The target was the flagellar assembly protein FliW.

Target sequence: MTRLTFLAPPFGLADTDFELAAVDGAPGLLALRAASGDARLYLLDASLHLPGYHPIVPRIDLDELGDPEPAVYVVVNPSAAPTTVNLQAPIVVAADGRARQTILDRGDWPLRAPLAEVLAAA

Starting minibinder: SKKEDQLLDELLALVKNPKATKKEFEKVGNKFFDELNDDPRIDRASFVSLFVVIASLFVKQKKYDKKKIREGVMFLFEMMHDYAKQQ

Predicted structure:
């Protein structure tokens, strides 16, 4: 379990202080849980699940993080039918645990990509 | 439960089989949904699609543990319950 401090709250949430929890039986699927309260997001580790996903993170966001090569996670929406992932606004995590949900301004990354289609293209 | 345990053995066998197909994982995912889902708000297709993604990556793992696989399946249900609750 890793503590994350967001420079600004993830979209739709109010908290900036989170814990990132993994489960051995679900590799690369993680819960992002607010340190206080009930807010939760679910993330896929892009390096494990989306090896062809190499987004160009805006320089200003990398500068604010202080890490030029952050870990990249995409938010999962399992209530959609089918399940989608947000390829347009990934969460980027610096080595020191500072994090941000960035908005990609380059490339045609979809906000609601059907997970099965993304994995078939990878 | 005895049914749950049998399904975990079935999943473990697929994970150990490098020739296991997407359809075989889908079938097992549907069986887990039938046996364990108690929330009518949870969408079957959404659960099964995510189950197949995660389970198919288990084929590359050399360490297989029924307890860890059970934790993974329960984690997927926890995620689906959390989203259903927020609706």
């Amino acid at each position: 379990m890793t503590r994350l401090t967001f420079l600004a709250p993830p979209f739709g949430l109010a908290d900036t202080d989170f814990e990132l929890a993994a489960v051995d039986g679900a590799p690369g699927l993680l819960a992002l849980r607010a340190a206080s309260g009930d807010a939760r997001l679910y993330l896929l580790d892009a390096s494990l699940h989306l090896p062809g996903y190499h987004p160009i993170v805006p320089r200003i966001d990398l500068d604010e993080l202080g890490d030029p090569e952050p870990a990249v996670y995409v938010v999962v929406n399992p209530s959609a039918a089918p399940t989608t992932v947000n390829l347009q606004a990934p969460i980027v995590v610096a080595a020191d645990g500072r994090a941000r949900q960035t908005i990609l301004d380059r490339g045609d990354w979809p906000l609601r990509a059907p997970l099965a289609e993304v994995l078939a293209a990878a | 439960s005895k049914k749950e345990d049998q399904l975990l053995d079935e999943l473990l066998a697929l994970v150990k089989n490098p020739k296991a197909t997407k359809k075989e994982f889908e079938k097992v995912g549907n069986k887990f949904f039938d046996e364990l889902n108690d929330d009518p708000r949870i969408d079957r297709a959404s659960f099964v699609s995510l189950f197949v993604v995660i389970a198919s990556l288990f084929v590359k793992q050399k360490k297989y543990d029924k307890k860890k696989i059970r934790e993974g399946v329960m984690f997927l249900f926890e995620m689906m319950h959390d989203y259903a609750k927020q609706q």

The structures described here were computed, and every change in binding is a prediction rather than a measurement.

The first variant made two replacements in the binder's helix 4, K68->R and E78->I. K68 had rested against target D24, while E78 formed salt bridges with target R33 and R40. The pair came out behind the starting design in the prediction. Both new side chains only grazed FliW. Removing a negative charge beside the arginines was a likely cost, though the replacement at 68 may have contributed.

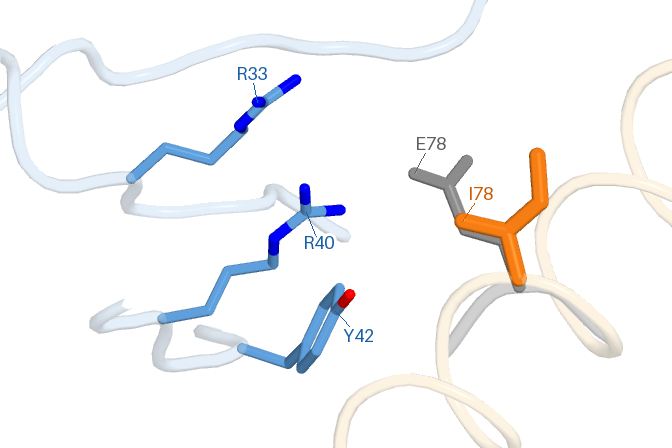
E78->I, with the old side chain in gray, the new one in orange, and target R33, R40 and Y42 in blue. Here and below, any dashes link polar atoms that lie close in one sampled model; the text counts only contacts that most of the models share.

Next, S46->A in helix 3 was paired with M79->I in helix 4. S46 had brushed target P78, A80 and A81, and M79 lay against target Y42 and P78. This was a better predicted binder and became the running best. I79 kept methionine's partners and added target L29, while A46 made only light contact. Nearby, binder S49 gained hydrogen bonds to target T83. A snugger hydrophobic fit or a better-seated target loop could explain the gain, but neither replacement was tested alone.

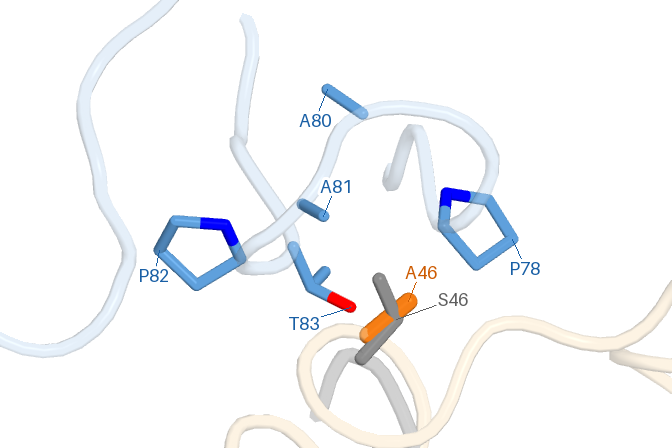
S46->A beside target P78 and the loop from A80 to T83.

S49->T added a methyl group to the serine that bonded to the backbone and side chain of target T83. Predicted binding stayed about level, and the serine was kept. Threonine packed against T83 without those hydrogen bonds. Shifts elsewhere, including a salt bridge from binder K68 to target D24, may have compensated.

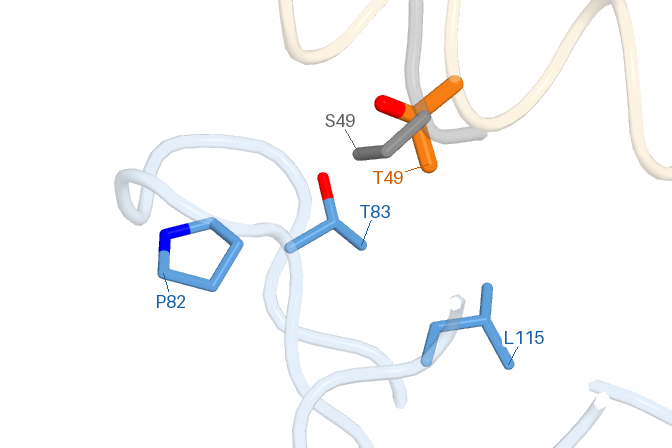
S49->T with target P82, T83 and L115.

L57->Y and G72->Y put a tyrosine on each of helices 3 and 4. L57 had leaned on target H49, and G72 lay just within reach of target V23, G25 and A26. In the prediction, this variant fell far behind the running best. Y57 hydrogen-bonded to H49 and reached target L119, while Y72 made little contact. These contacts did not explain the loss, although the rings may have been hard to accommodate.

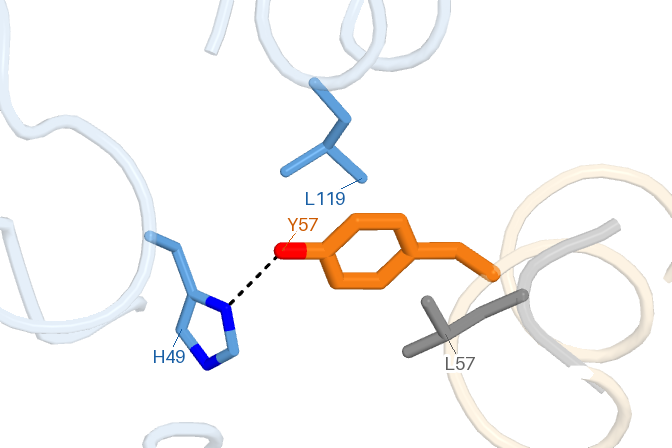
L57->Y near target H49 and L119, with the old binder laid onto the new pose.

Another variant combined V53->Y in helix 3 with Y83->V in helix 4. V53 had touched target L115, while Y83 packed against target Y42 and P78 and bonded to the backbone of target V76. The result was a much poorer predicted binder. Y53 reached target L44, H49, L115 and L119, whereas V83 touched P78 and S79 but lost Y42 and the hydrogen bond. Crowding at 53, lost contact at 83, or both could have been responsible.

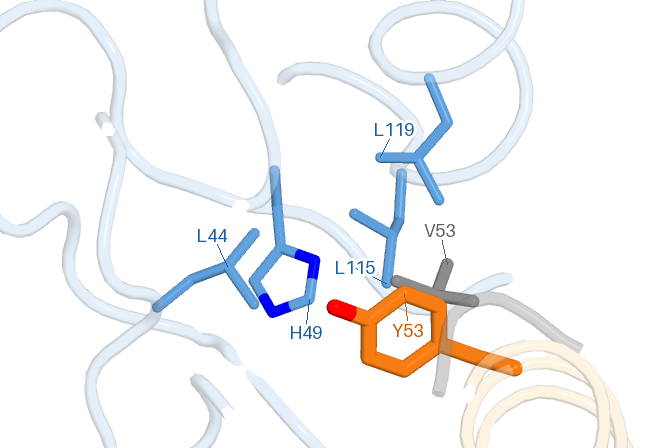
V53->Y among target L44, H49, L115 and L119.

A45->L and D82->Y came next. A45, in helix 3, had scarcely reached target A81, and D82, in helix 4, packed against and hydrogen-bonded to target Y42. The prediction was about even with the running best, so neither replacement was kept. L45 settled against target A81 and P82, and Y82 lay against target R40 and Y42, bonding to the R40 backbone. The extra contact apparently offered no net benefit.

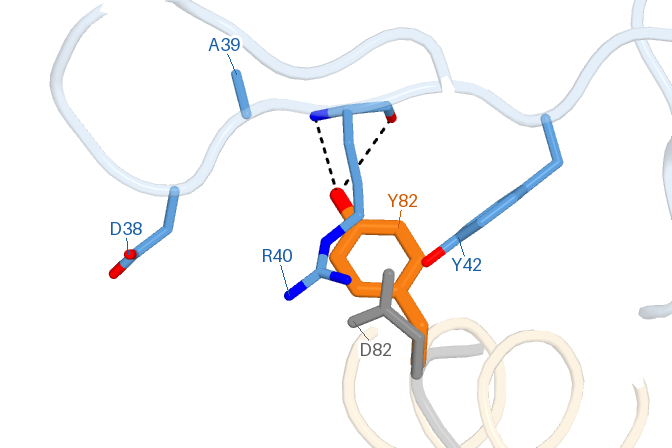
D82->Y with target D38, A39, R40 and Y42.

K63->V changed a lysine in the loop between the binder's helices 3 and 4 that had no steady contact with FliW. This variant came out far ahead in the prediction and became the running best. V63 packed against target P27, while binder L57 gained contact with target L29 and binder Q61 with target H49. A compact hydrophobic side chain probably suited the proline ring better than a flexible, charged one, and may have helped seat its neighbors.

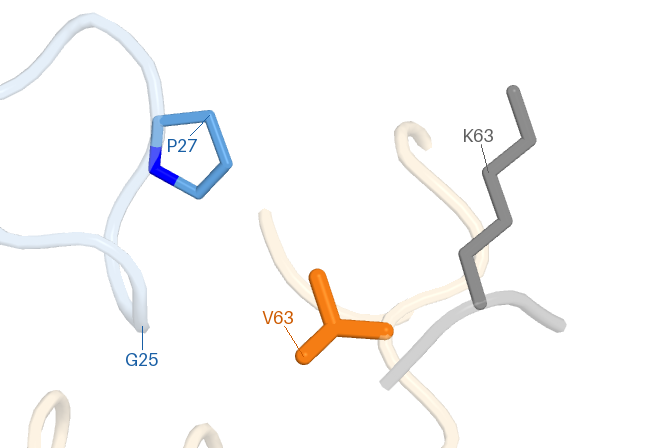
K63->V near target G25 and P27, with the old binder laid onto the new pose.

On that background, A46->F enlarged an alanine that now sat against target A80. It gave a far poorer predicted binder. The ring met target T83 instead, and binder S49, Q61 and I79 lost their respective contacts with target A81, H49 and P78. Position 46 seemed to have room for serine or alanine, but not for a ring without disturbing the wider fit.

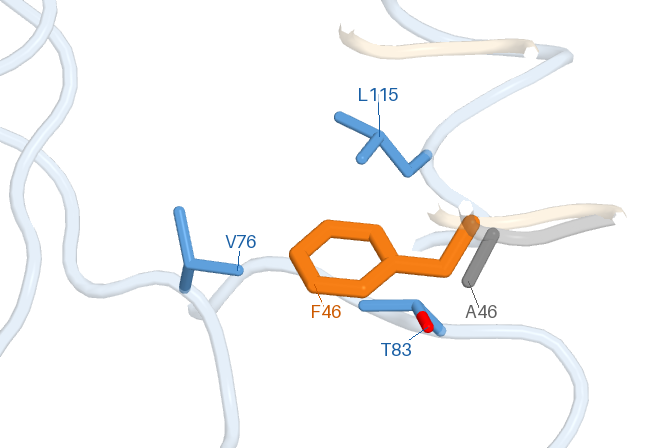
A46->F with target V76, T83 and L115, the old binder overlaid on the new pose.

V53->Y was then tried alone, replacing a valine nestled against target L115 and A116. The prediction put it far behind the running best. Tyrosine touched target L44, L115 and L119, but binder L50 lost its backbone hydrogen bond to target T83, and binder S49 and L57 also lost packing. The ring probably pushed helix 3 out of register, which could also account for the earlier paired result.

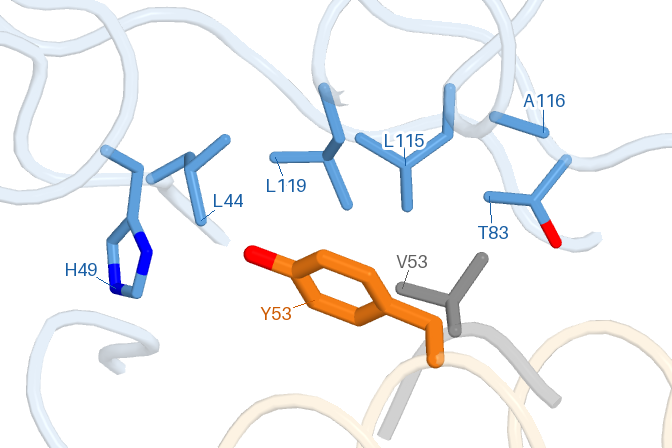
V53->Y surrounded by target L44, H49, T83, L115, A116 and L119.

I79->R put a positive charge where isoleucine had packed against target Y42 and P78. This was a much poorer predicted binder. The variant could not be placed reliably, so its contacts were unknown. Burying a charge on a hydrophobic patch, close to the target's own R33 and R40, was a plausible cause.

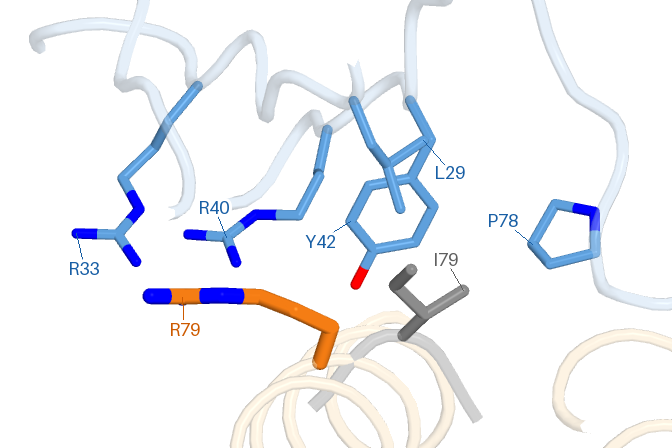
I79->R with target L29, R33, R40, Y42 and P78.

Y83->L replaced another residue that lay against target Y42 and P78. The variant roughly tied with the running best in the prediction, and tyrosine stayed. Leucine held on to P78 and touched target S79, suggesting that a nonaromatic side chain could cover this loop about as well.

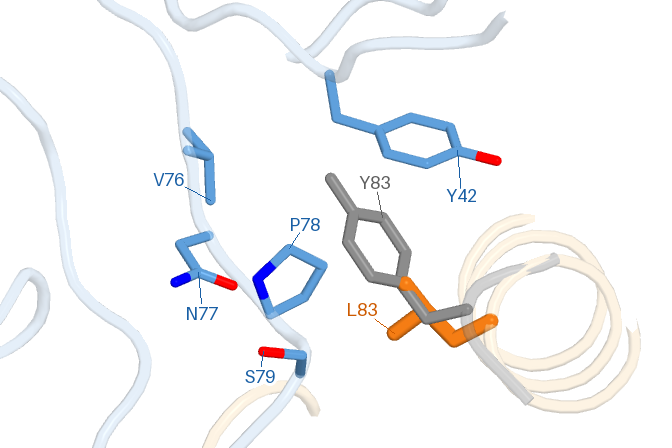
Y83->L beside target Y42 and V76 through S79.

A45->D was combined with I79->M, a return to the starting residue at 79. A45 had only skimmed target A81, while I79 rested on target Y42 and P78. Together they came out far behind in the prediction. D45 still made little contact, and M79 kept both partners and added target L29, but binder S49 lost much of its hold on the target loop from A81 to T83. An acid beside that largely nonpolar loop may have been unfavorable, though methionine's share could not be separated.

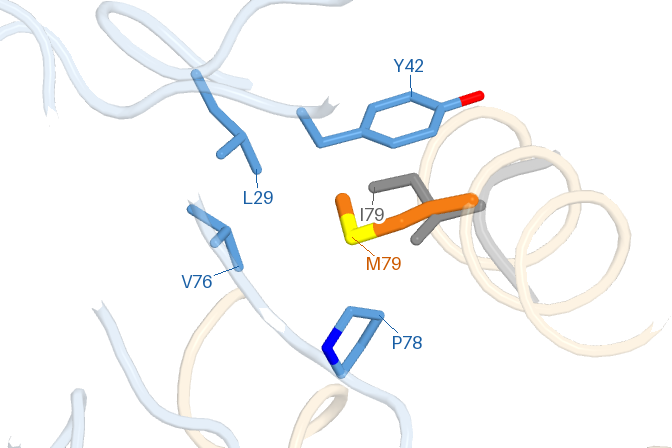
I79->M among target L29, Y42, V76 and P78.

V53->M and I79->T altered the valine against target L115 and A116 and the isoleucine against target Y42 and P78. A far poorer predicted binder resulted. M53 touched target L29 and L115, T79 kept isoleucine's partners, and binder A46 and S49 lost packing along target A80 to P82. Extra length at 53 or a polar hydroxyl at 79 might have unsettled the fit.

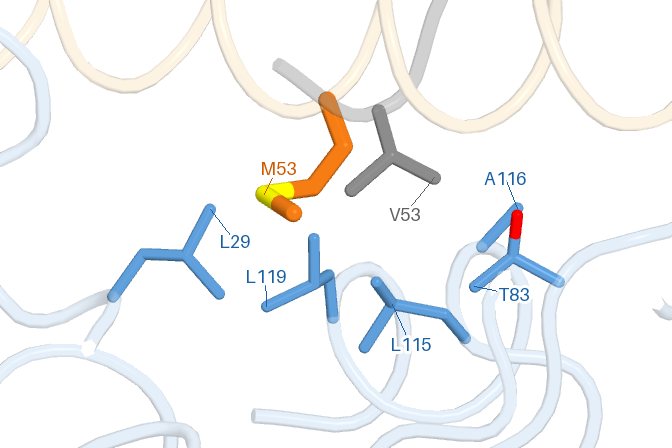
V53->M with target L29, T83, L115, A116 and L119.

L57->F and K60->H both fell in helix 3. L57 had contacted target L29, H49 and L119, and K60 bonded to the H49 backbone. The pair landed far behind the running best in the prediction. F57 traded L29 for target L44, H60 found no steady partner, and binder V63 came away from target P27. Bulk at 57 may have disrupted that loop contact, although the lost lysine bond could also have mattered.

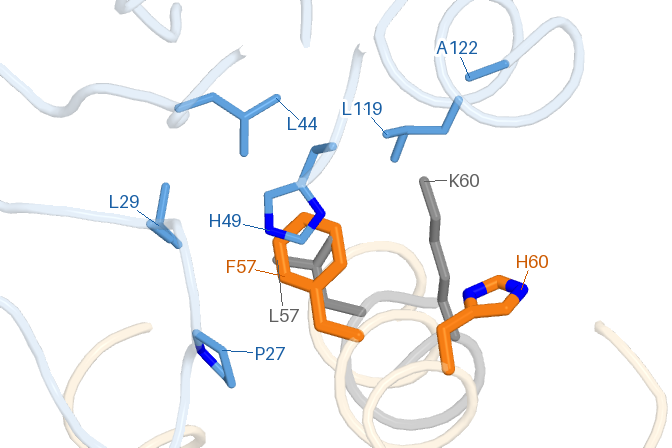
L57->F and K60->H with target P27, L29, L44, H49, L119 and A122.

L57->I changed the same leucine, this time alongside F58->M, whose old ring had rested on target G25. This variant came out ahead in the prediction and became the running best. I57 kept target H49 but shifted from L29 and L119 to A26 and P27, while M58 only brushed G25. Isoleucine may have fitted this target loop better, or removing the neighboring ring may have made room.

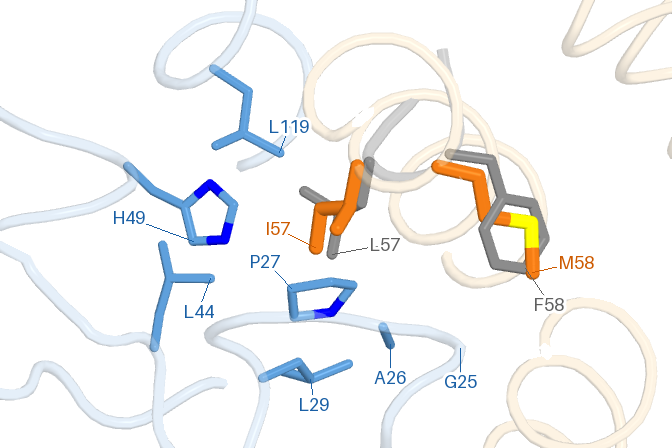
L57->I and F58->M near target G25, A26, P27, L29, H49 and L119.

K68->Q removed the charge from the lysine lying against target D24. Predicted binding was essentially unchanged, and lysine was retained. Glutamine touched the same aspartate, suggesting that a positive charge was not essential there.

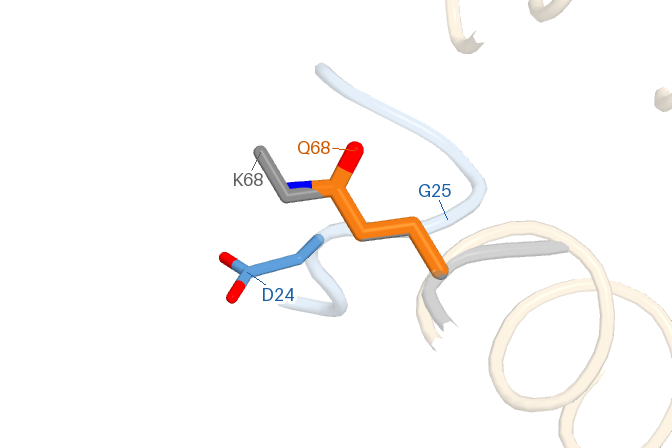
K68->Q beside target D24 and G25.

The best design overall carried S46->A, L57->I, F58->M, K63->V and M79->I. It was a far better predicted binder than the start, with a confidently modelled interface.

Final sequence: SKKEDQLLDELLALVKNPKATKKEFEKVGNKFFDELNDDPRIDRAAFVSLFVVIASIMVKQKVYDKKKIREGVMFLFEIMHDYAKQQ

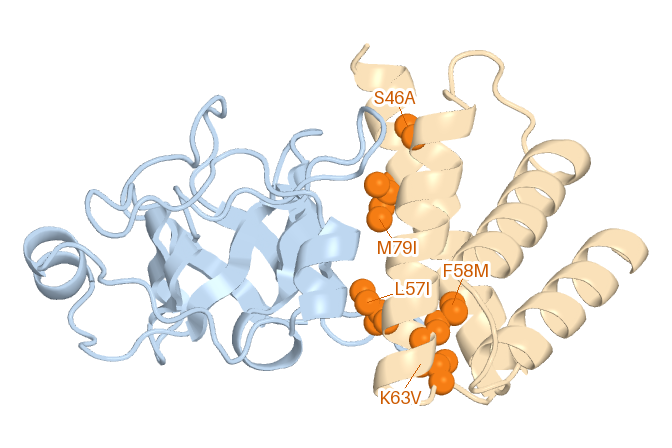
The final complex, with FliW in pale blue, the binder in pale orange, and side chains that differ from the start as orange spheres.

Against FliW, the predictions favored compact hydrophobic side chains: binder V53 on target L115 and A116, I57 on target A26, P27 and H49, and I79 on target Y42 and P78. The clearest single gain came from V63 against target P27. A small residue at binder position 46 and a hydrogen-bonding serine at 49 suited the target loop from A80 to T83, although threonine at 49 did about as well.

Along helix 4, binder F75 covered target V23, L29, L30, A31 and Y42, but was never varied. An acid at binder position 78 complemented target R33 and R40, and binder D82 hydrogen-bonded to target Y42. There was some latitude on this helix, with glutamine tolerated at 68, leucine at 83, and tyrosine at 82 when paired with leucine at 45.

The predictions argued most directly against phenylalanine at binder position 46, tyrosine at 53 and arginine at 79. Aromatic rings at 57 and loss of the acid at 78 also fared poorly, though only in combination with other replacements. Larger side chains often reached more of FliW without improving predicted binding, and the favored designs were those that stayed seated on both the P27 loop and the P78 to T83 loop of the target.